# Side-chain replacements in a nanobody against a Sodalis ANR family regulator

Target, an ANR family transcriptional regulator from Sodalis: MKNMKYFIEALLAKTLERNREFAEAAVQWGKAAKQAKSPHNMGWALTRKDYCKSCLRNGWMQRN

Starting nanobody (VHH), numbered sequentially along the chain: QVQLVESGGGLVQAGGSLRLSCAASGRTDGISIMGWYRQAPGKQRELVAAIISGGDTAYGDFVKGRFTISRGNAKNTVYLQMNSLSVEDTAVYYCAARRVILRRSPSQKSAVKTYWGQGTQVTVSS

Predicted starting complex, target first:
């Protein structure tokens, strides 16, 4: 069963990530993880959150 | 601010169809998700359908292929085509928009904001 609360928050996180707003994207992926009911969705959201935090930490693909 | 104007609700017999429309106006830059929610008496508001600027869509499980969300030719307009309606679809339907506000300078903070329409009644009679 698709968890629509998770889906919406994940889409917002993805939008921020695509726009290289990694700080806000990491926050939003955290919100998506909190809405996840399955380990698969939770794991995916936490993985994307960690990716965004790595981008911040290492300066990868930052907005100019 | 963002203003959302819904239209298209009304009374329809079971098995019938309705098409809801929602147009966004005002500060519409950064609207990344538009969608429809519904709320029946005594129930919590639930997601019906959503569409993102890239075209991906999502539907509530109860939709079962009966409803379709789409974009209109006009920017920031979405439609909900509702087919095979049953009395269980009776509810107030709300348009919603999620706007991503990207910072303009390093000293500002980006944000996500949600805007709601006033709602339109859909009533399905047997």
């Amino acid at each position: 069963m698709k968890n629509m609360k998770y889906f919406i928050e994940a889409l917002l996180a993805k939008t921020l990530e695509r726009n290289r707003e990694f700080a806000e994207a990491a926050v939003q992926w955290g919100k998506a993880a909190k809405q996840a009911k399955s380990p698969h969705n939770m794991g995916w959201a936490l993985t994307r959150k960690d990716y965004c935090k790595s981008c911040l930490r290492n300066g990868w693909m930052q907005r100019n | 601010q963002v203003q959302l104007v819904e239209s298209g609700g009304g009374l329809v017999q079971a098995g019938g169809s309705l098409r809801l429309s929602c147009a966004a106006s005002g500060r519409t830059d950064g609207i990344s998700i538009m969608g429809w929610y519904r709320q029946a008496p005594g129930k919590q508001r639930e997601l019906v359908a959503a569409i993102i600027s890239g075209g991906d869509t999502a539907y509530g499980d109860f939709v079962k292929g009966r409803f379709t969300i789409s974009r209109g030719n006009a920017k920031n307009t979405v439609y909900l085509q509702m087919n095979s309606l049953s009395v269980e679809d009776t509810a107030v339907y709300y348009c919603a928009a999620r706007r991503v506000i990207l910072r303009r300078s390093p000293s500002q903070k980006s944000a996500v904001k949600t805007y709601w329409g006033q709602g339109t009644q859909v009533t399905v009679s047997s």

All structures and changes in binding described here come from computation, not from experiment.

## I52L, R103Q and S110N

Predicted affinity falls sharply when I52L, R103Q and S110N enter the starting design, which serves as the parent. In that parent, I52 of CDR2 rests against target L11, while two CDR3 residues hold target E21: R103 by a salt bridge and S110 by a hydrogen bond. The variant cannot be placed reliably on the target, and the three effects cannot be separated here.

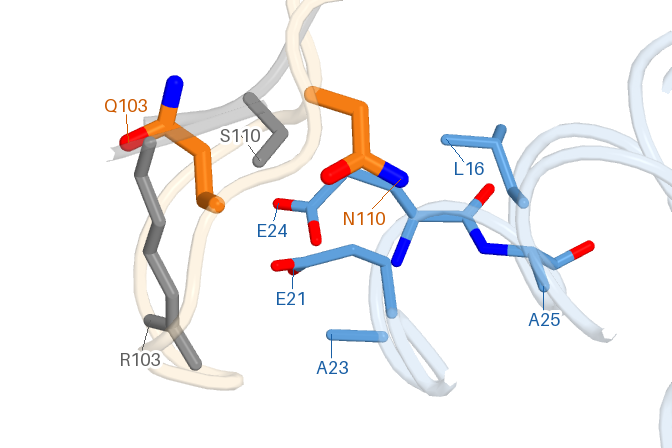
S110N and R103Q overlaid on the parent's pose near target L16, E21 and E24, with old side chains gray, new ones orange and target residues blue. In every panel, a dashed line is a polar contact in that particular model; some don't hold up in repeat predictions, and the text doesn't count them.

## R103Q

R103Q alone is predicted to weaken binding severely. Arginine both lies against target E21 and pairs with its negative charge, whereas glutamine is shorter and neutral. No dependable pose emerges, so loss of the salt bridge is a plausible cause rather than a modelled one.

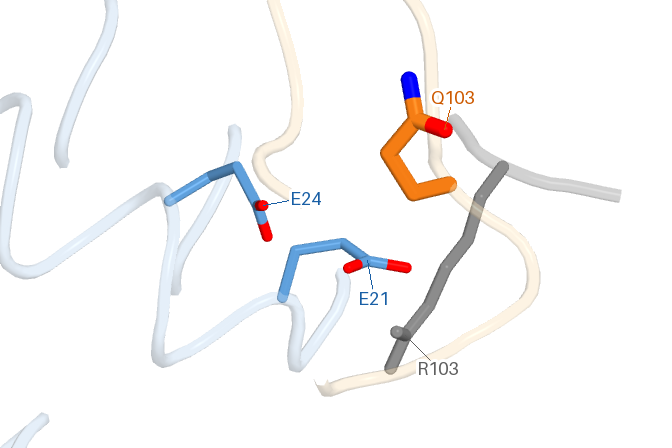
R103Q overlaid on the parent's pose, beside target E21 and E24.

## I33L

With I33L in CDR1, computed binding goes down. Isoleucine sits against I8, L11 and L12, a hydrophobic patch on a target helix, and the leucine variant has no well-defined placement. Since the two side chains match in size but branch differently, shape probably matters here as well as hydrophobicity.

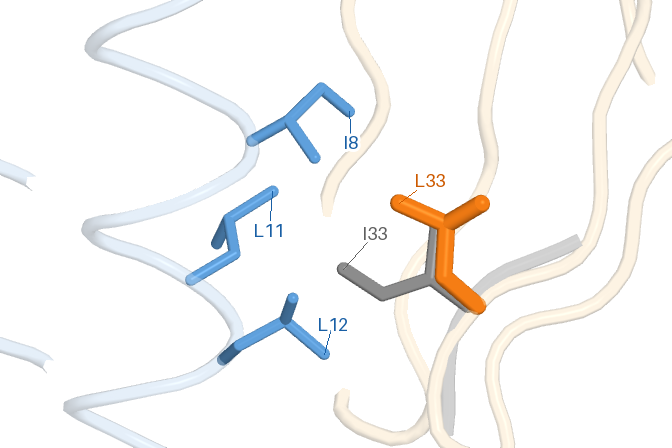
I33L superimposed on the parent's pose, with target I8, L11 and L12.

## L102N

The CDR3 replacement L102N is predicted to be highly damaging. The parent's leucine leans on target N19 and E21. Although both are polar, a polar amide seems a poor substitute for leucine's nonpolar surface. The variant's pose is too uncertain to show what asparagine does instead.

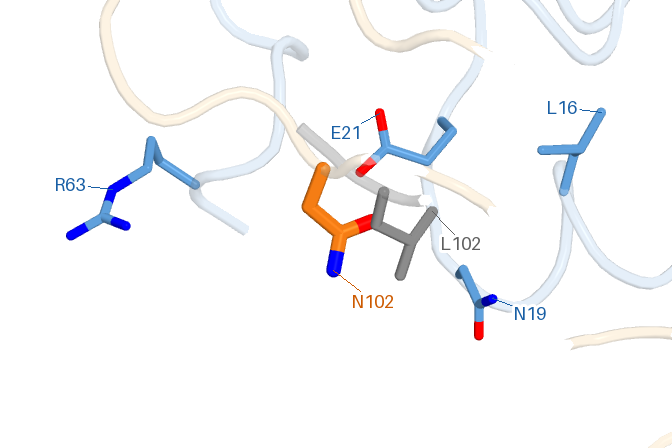
L102N with target L16, N19, E21 and R63.

## R98T, L102F and S110I

Combining R98T, L102F and S110I in CDR3 greatly reduces predicted binding. In the parent, R98 forms a salt bridge with target E9 and touches target L12. Threonine cannot supply that charge, isoleucine lacks the hydroxyl that S110 offers target E21, and phenylalanine adds bulk near target N19. Any of these could contribute, and there is no trustworthy pose to distinguish them.

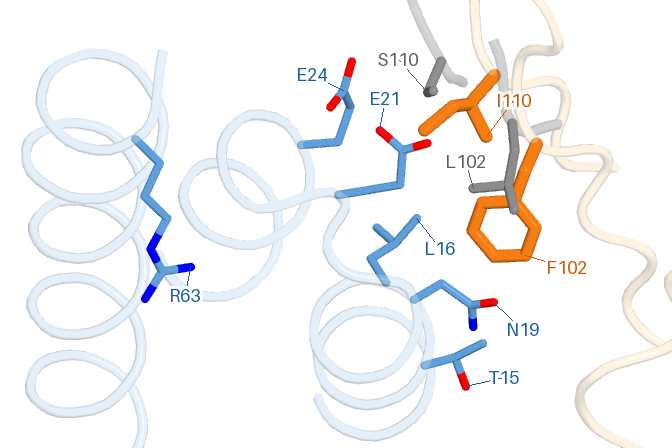
L102F and S110I among target L16, N19, E21 and E24.

## Y59I

Predicted affinity rises with Y59I in CDR2. Tyrosine only grazes target M4, and isoleucine makes similarly faint contact with target M1 and M4. The neighboring binder residue A58 now settles against target M1, so the benefit may be indirect, though these small changes do not fully explain it. This variant becomes the parent.

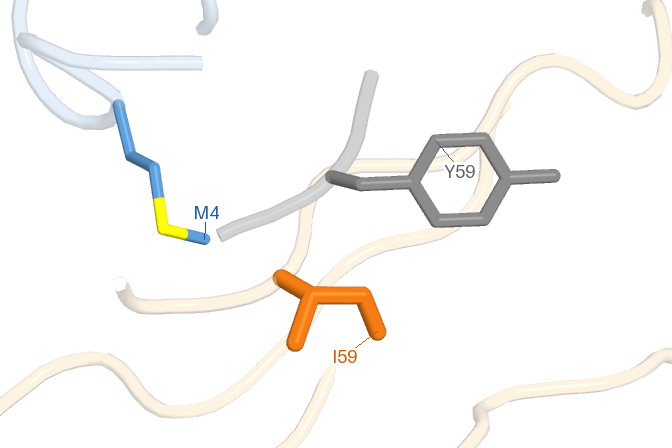
Y59I beside target M4.

## S110N

On the new parent, S110N sends computed binding steeply down. Serine fits against target E21 and hydrogen-bonds to it, while the asparagine variant yields no reliable pose. Asparagine can also form hydrogen bonds, which suggests that its greater size or different geometry is the difficulty.

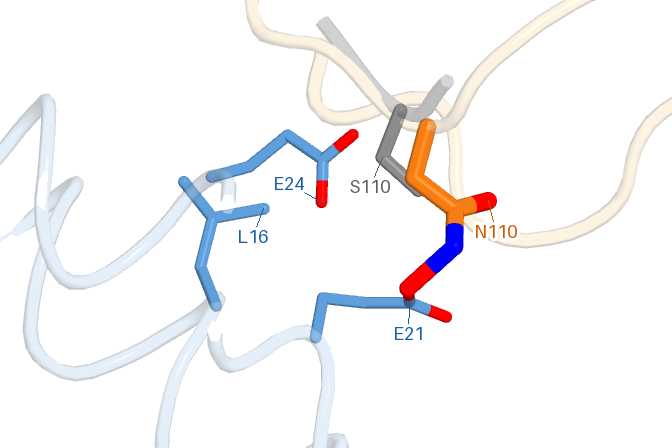
S110N with target L16, E21 and E24.

## R103A

R103A is predicted to weaken binding. Alanine scarcely reaches target E21, so both the salt bridge and the packing there disappear. Binder L47 also loses target I8, and binder A58 loses target M1. Together with R103Q, this points to a preference for a long, positively charged side chain at binder position 103.

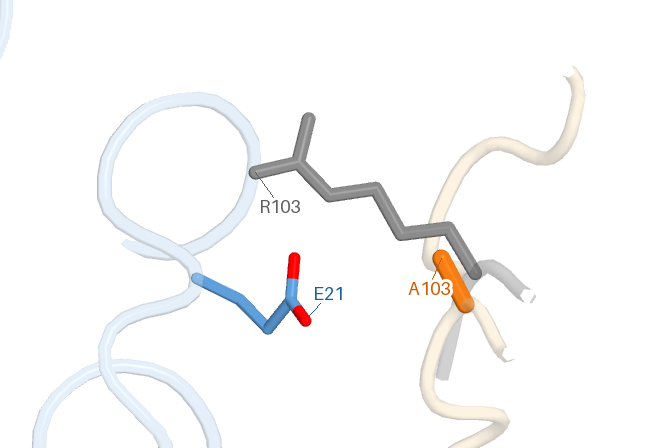
R103A beside target E21.

## A58L, I59Y and R99Q

Predicted binding is reduced by A58L, I59Y and R99Q together. Binder position 58 trades its contact with target M1 for target F7 and I8 while keeping M4, and binder V112 loses target L12. Neither side chain at CDR3 position 99 engages the target steadily. Because I59Y undoes a favorable replacement, the decline cannot be assigned to leucine alone.

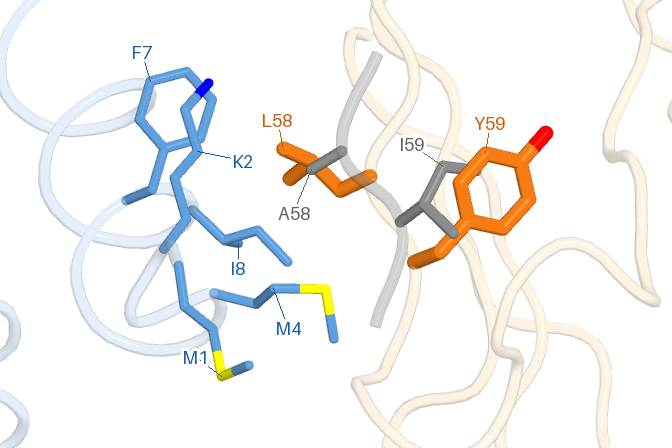
A58L and I59Y near target M1, M4, F7 and I8.

## A58G

Computed binding goes up with A58G in CDR2. Removing the methyl group leaves only light contact with target M1 and M4, and binder L47 loses target I8. However, binder T57 gains a backbone-to-backbone hydrogen bond with target M1. Glycine's small size or flexibility may let the two main chains meet. A58G joins Y59I in the parent.

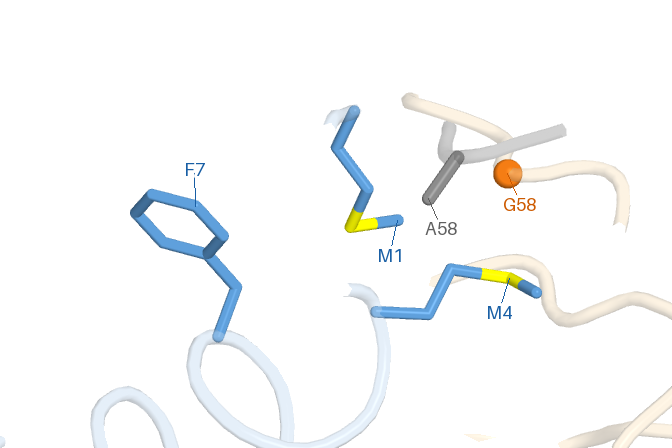
A58G with target M1, M4 and F7.

## L102N on the G58, I59 parent

In this background, L102N makes predicted affinity fall a long way. Asparagine replaces leucine's packing against target N19 with a hydrogen bond. Nearby, binder R103 stops packing against target E21, while binder S110 exchanges its hydrogen bond to E21 for a backbone one and loses target E24. New contacts from binder A50 and I52 to target M4 and M1, respectively, do not compensate. Leucine may help seat this whole stretch of CDR3.

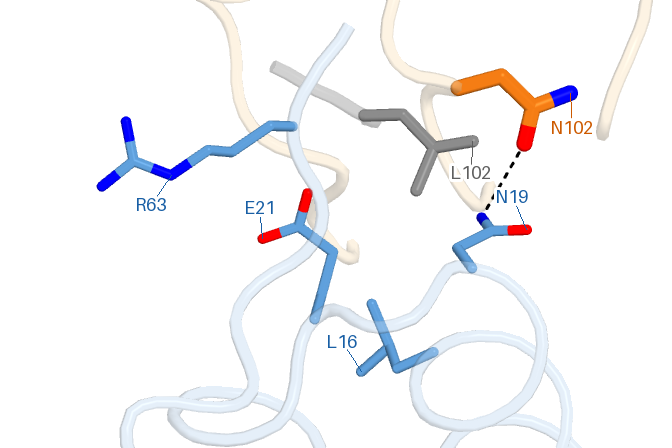
L102N amid target L16, N19, E21 and R63.

## K109L

K109L in CDR3 is predicted to be damaging. Lysine only brushes target E24, and leucine finds no lasting partner. The backbone hydrogen bond between binder T57 and target M1 is also lost. A loose attraction between lysine and the nearby glutamate could matter, but the local contacts explain little.

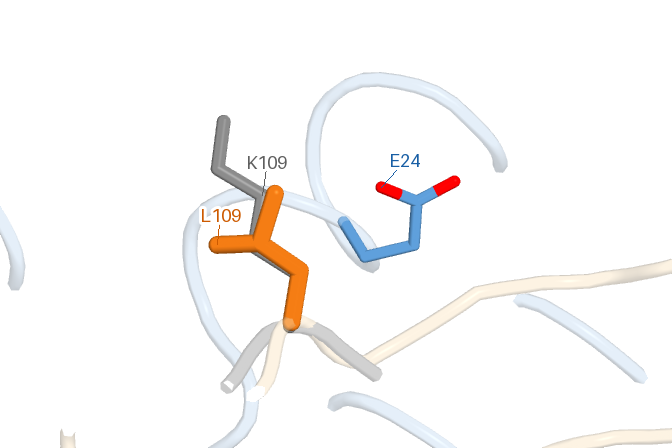
K109L beside target E24.

## S32L, L102R and S110E

Predicted binding is much reduced with S32L, L102R and S110E. In a shifted pose, L32 of CDR1 reaches target T15, but R102 gives up target N19 and E110 loses the hydrogen bond to target E21. At target M1, binder D61 gains contact while binder T57 loses its hydrogen bond. Placing glutamate near target E21 and E24 may cause repulsion, although its effect is not isolated.

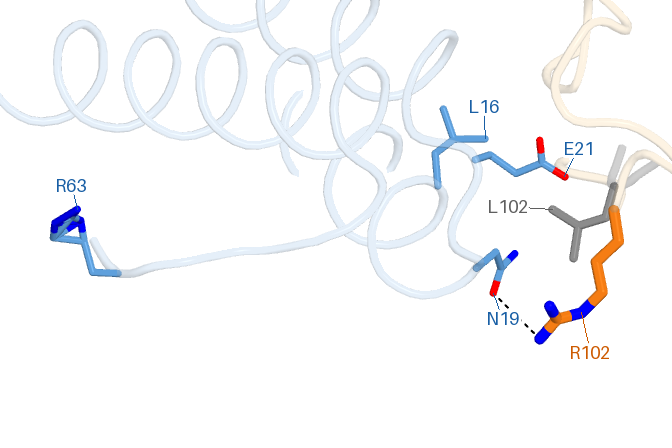
L102R with target L16, N19, E21 and R63.

## I33M, L102T and K109R

Together, I33M, L102T and K109R lower predicted affinity. Methionine keeps only target I8 of the three residues that isoleucine covers, and threonine hardly meets target N19. R109 has no persistent contact, and binder S110 loses target E24. Thinner packing at binder positions 33 and 102 is a reasonable explanation, with the share of each unknown.

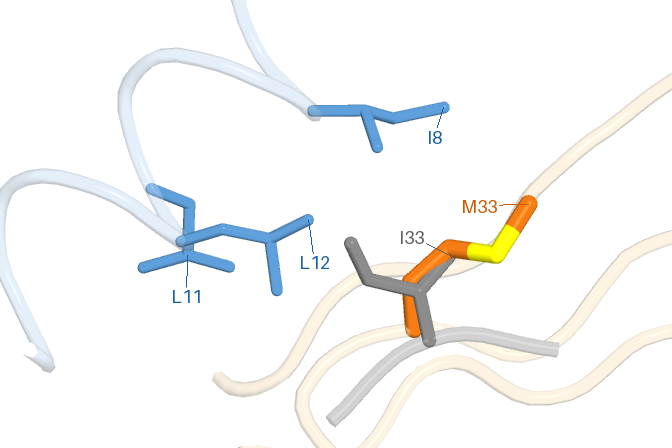
I33M with target I8, L11 and L12.

## S110H

A large drop in computed binding follows S110H. Histidine loses serine's hydrogen bond and packing with target E21 and merely skims target E24. Binder A111 gains a backbone hydrogen bond to that E24, but binder V100 parts from target L16. As with asparagine, the side chain seems too large for this site.

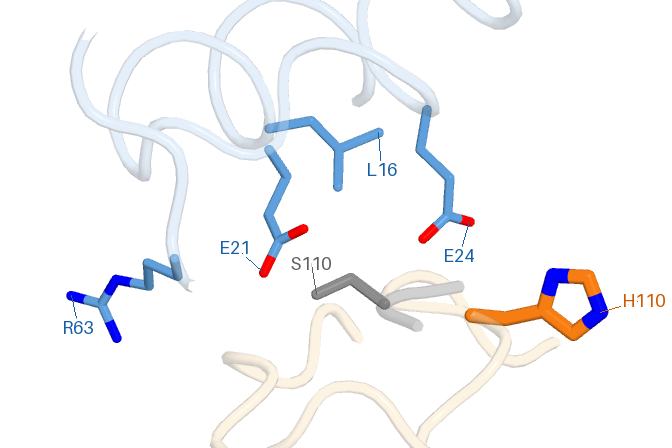
S110H near target L16, E21, E24 and R63.

## I33L, R103Y and K109H

The combination of I33L, R103Y and K109H is predicted to weaken binding greatly. No credible pose results. Tyrosine removes the charge that pairs with target E21, and any relief from the arginine's proximity to the like-charged target R63 is evidently insufficient. I33L is already unfavorable alone, so several losses may be adding up.

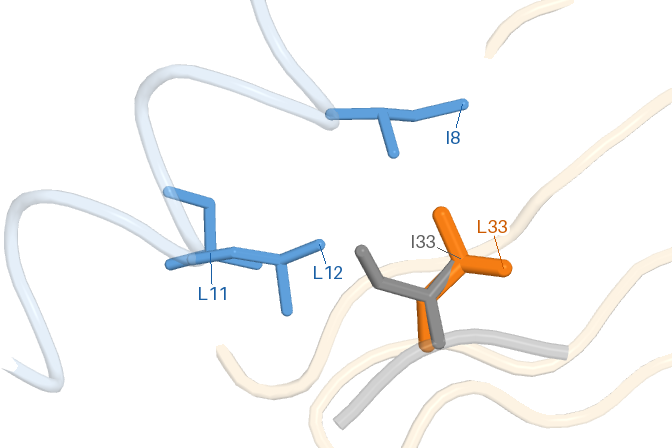
I33L beside target I8, L11 and L12.

## S32L, I52F and S110A

Predicted binding is improved by S32L, I52F and S110A. Where S32 only skims target L11 and L12, leucine packs against both and against T15. F52 extends isoleucine's contact with target L11 to M1, F7 and I8. A110 cannot make serine's hydrogen bond but stays against target E21, which gains a backbone hydrogen bond with binder R103. Binder R98 adds target I8, and binder V100 trades target T15 for L12.

Broader coverage of the hydrophobic helix face is a likely reason, although no single replacement can take the credit. All three pass into the parent.

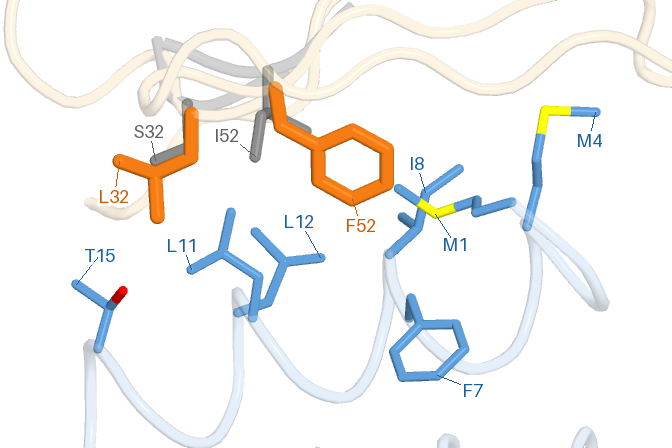
I52F and S32L with target M1, F7, I8, L11, L12 and T15.

## A50M, G58Q and K109N

With A50M, G58Q and K109N, predicted affinity falls heavily. Both CDR2 replacements add contacts, M50 with target M4 and I8, and Q58 with target K2, M4 and F7. Binder position 109 remains without a steady partner. Meanwhile, binder L32, F52 and R98 lose target L11, M1 and I8, respectively. The extra bulk may prop the helix away from its other partners.

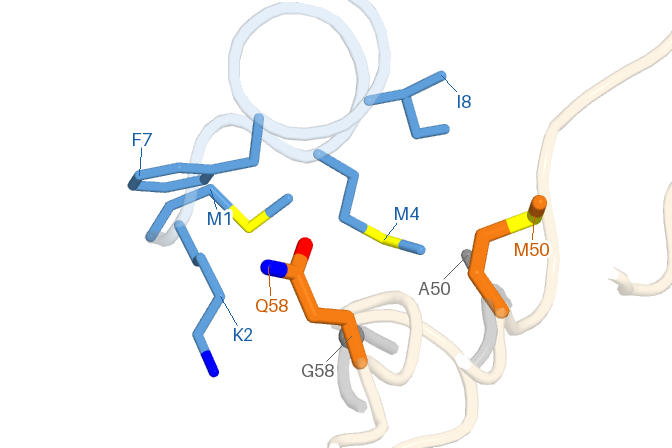
G58Q and A50M near target K2, M4, F7 and I8.

## F52L

F52L is predicted to be tolerated, with binding essentially unchanged. Leucine keeps target M1 and L11 but lets go of F7 and I8, while binder R98 loses target I8 and binder V100 loses target L12. The aromatic ring and its extra contacts therefore appear dispensable. The parent retains F52.

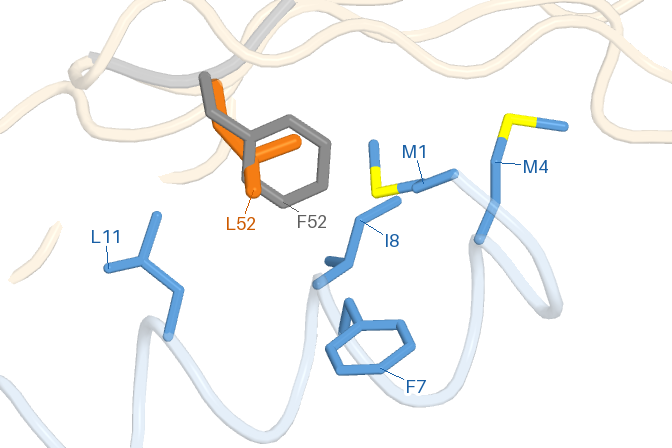
F52L with target M1, F7, I8 and L11.

## S32L, I52F, A58G, Y59I and S110A

The best design overall carries these five replacements. Its predicted binding is far stronger than that of the starting nanobody, and its interface is modelled with confidence.

Final nanobody: QVQLVESGGGLVQAGGSLRLSCAASGRTDGILIMGWYRQAPGKQRELVAAIFSGGDTGIGDFVKGRFTISRGNAKNTVYLQMNSLSVEDTAVYYCAARRVILRRSPSQKAAVKTYWGQGTQVTVSS

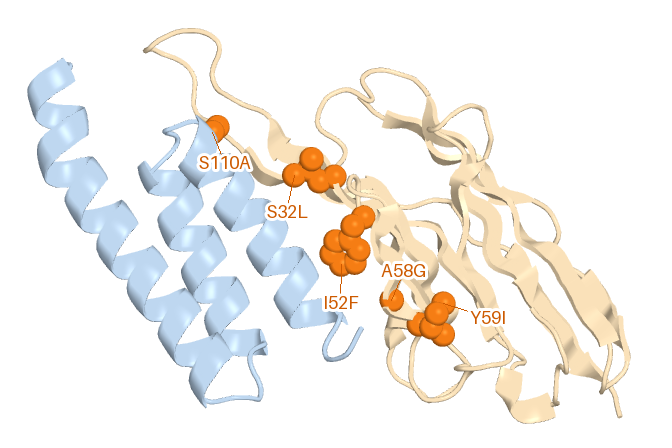
The whole final complex, with the target pale blue, the binder pale orange and side chains that differ from the start as orange spheres.

## What the predictions favor against this target

The predictions favor nonpolar coverage of the target helix from M4 to L16, supplied by binder L32, I33, L47, F52, V100 and V112. Isoleucine is preferred to leucine at binder position 33, whereas position 52 accepts phenylalanine or leucine. Binder R98 adds a salt bridge to target E9, though its contribution is never tested alone. Near the target's N-terminus, the binder does better with glycine at 58 and isoleucine at 59.

Around target N19 and E21, the favored CDR3 has leucine at 102 for packing, arginine at 103 for the salt bridge, and a small serine or alanine at 110. Lysine is preferred to leucine at 109 despite making little contact.

The replacements to avoid, by these predictions, are those that remove the charge at binder position 103, put a polar side chain at 102 or enlarge 110. Bulk at 50 and 58 is also suspect, although the evidence comes from combined replacements: those variants gain contacts locally, lose others elsewhere and have lower predicted affinity.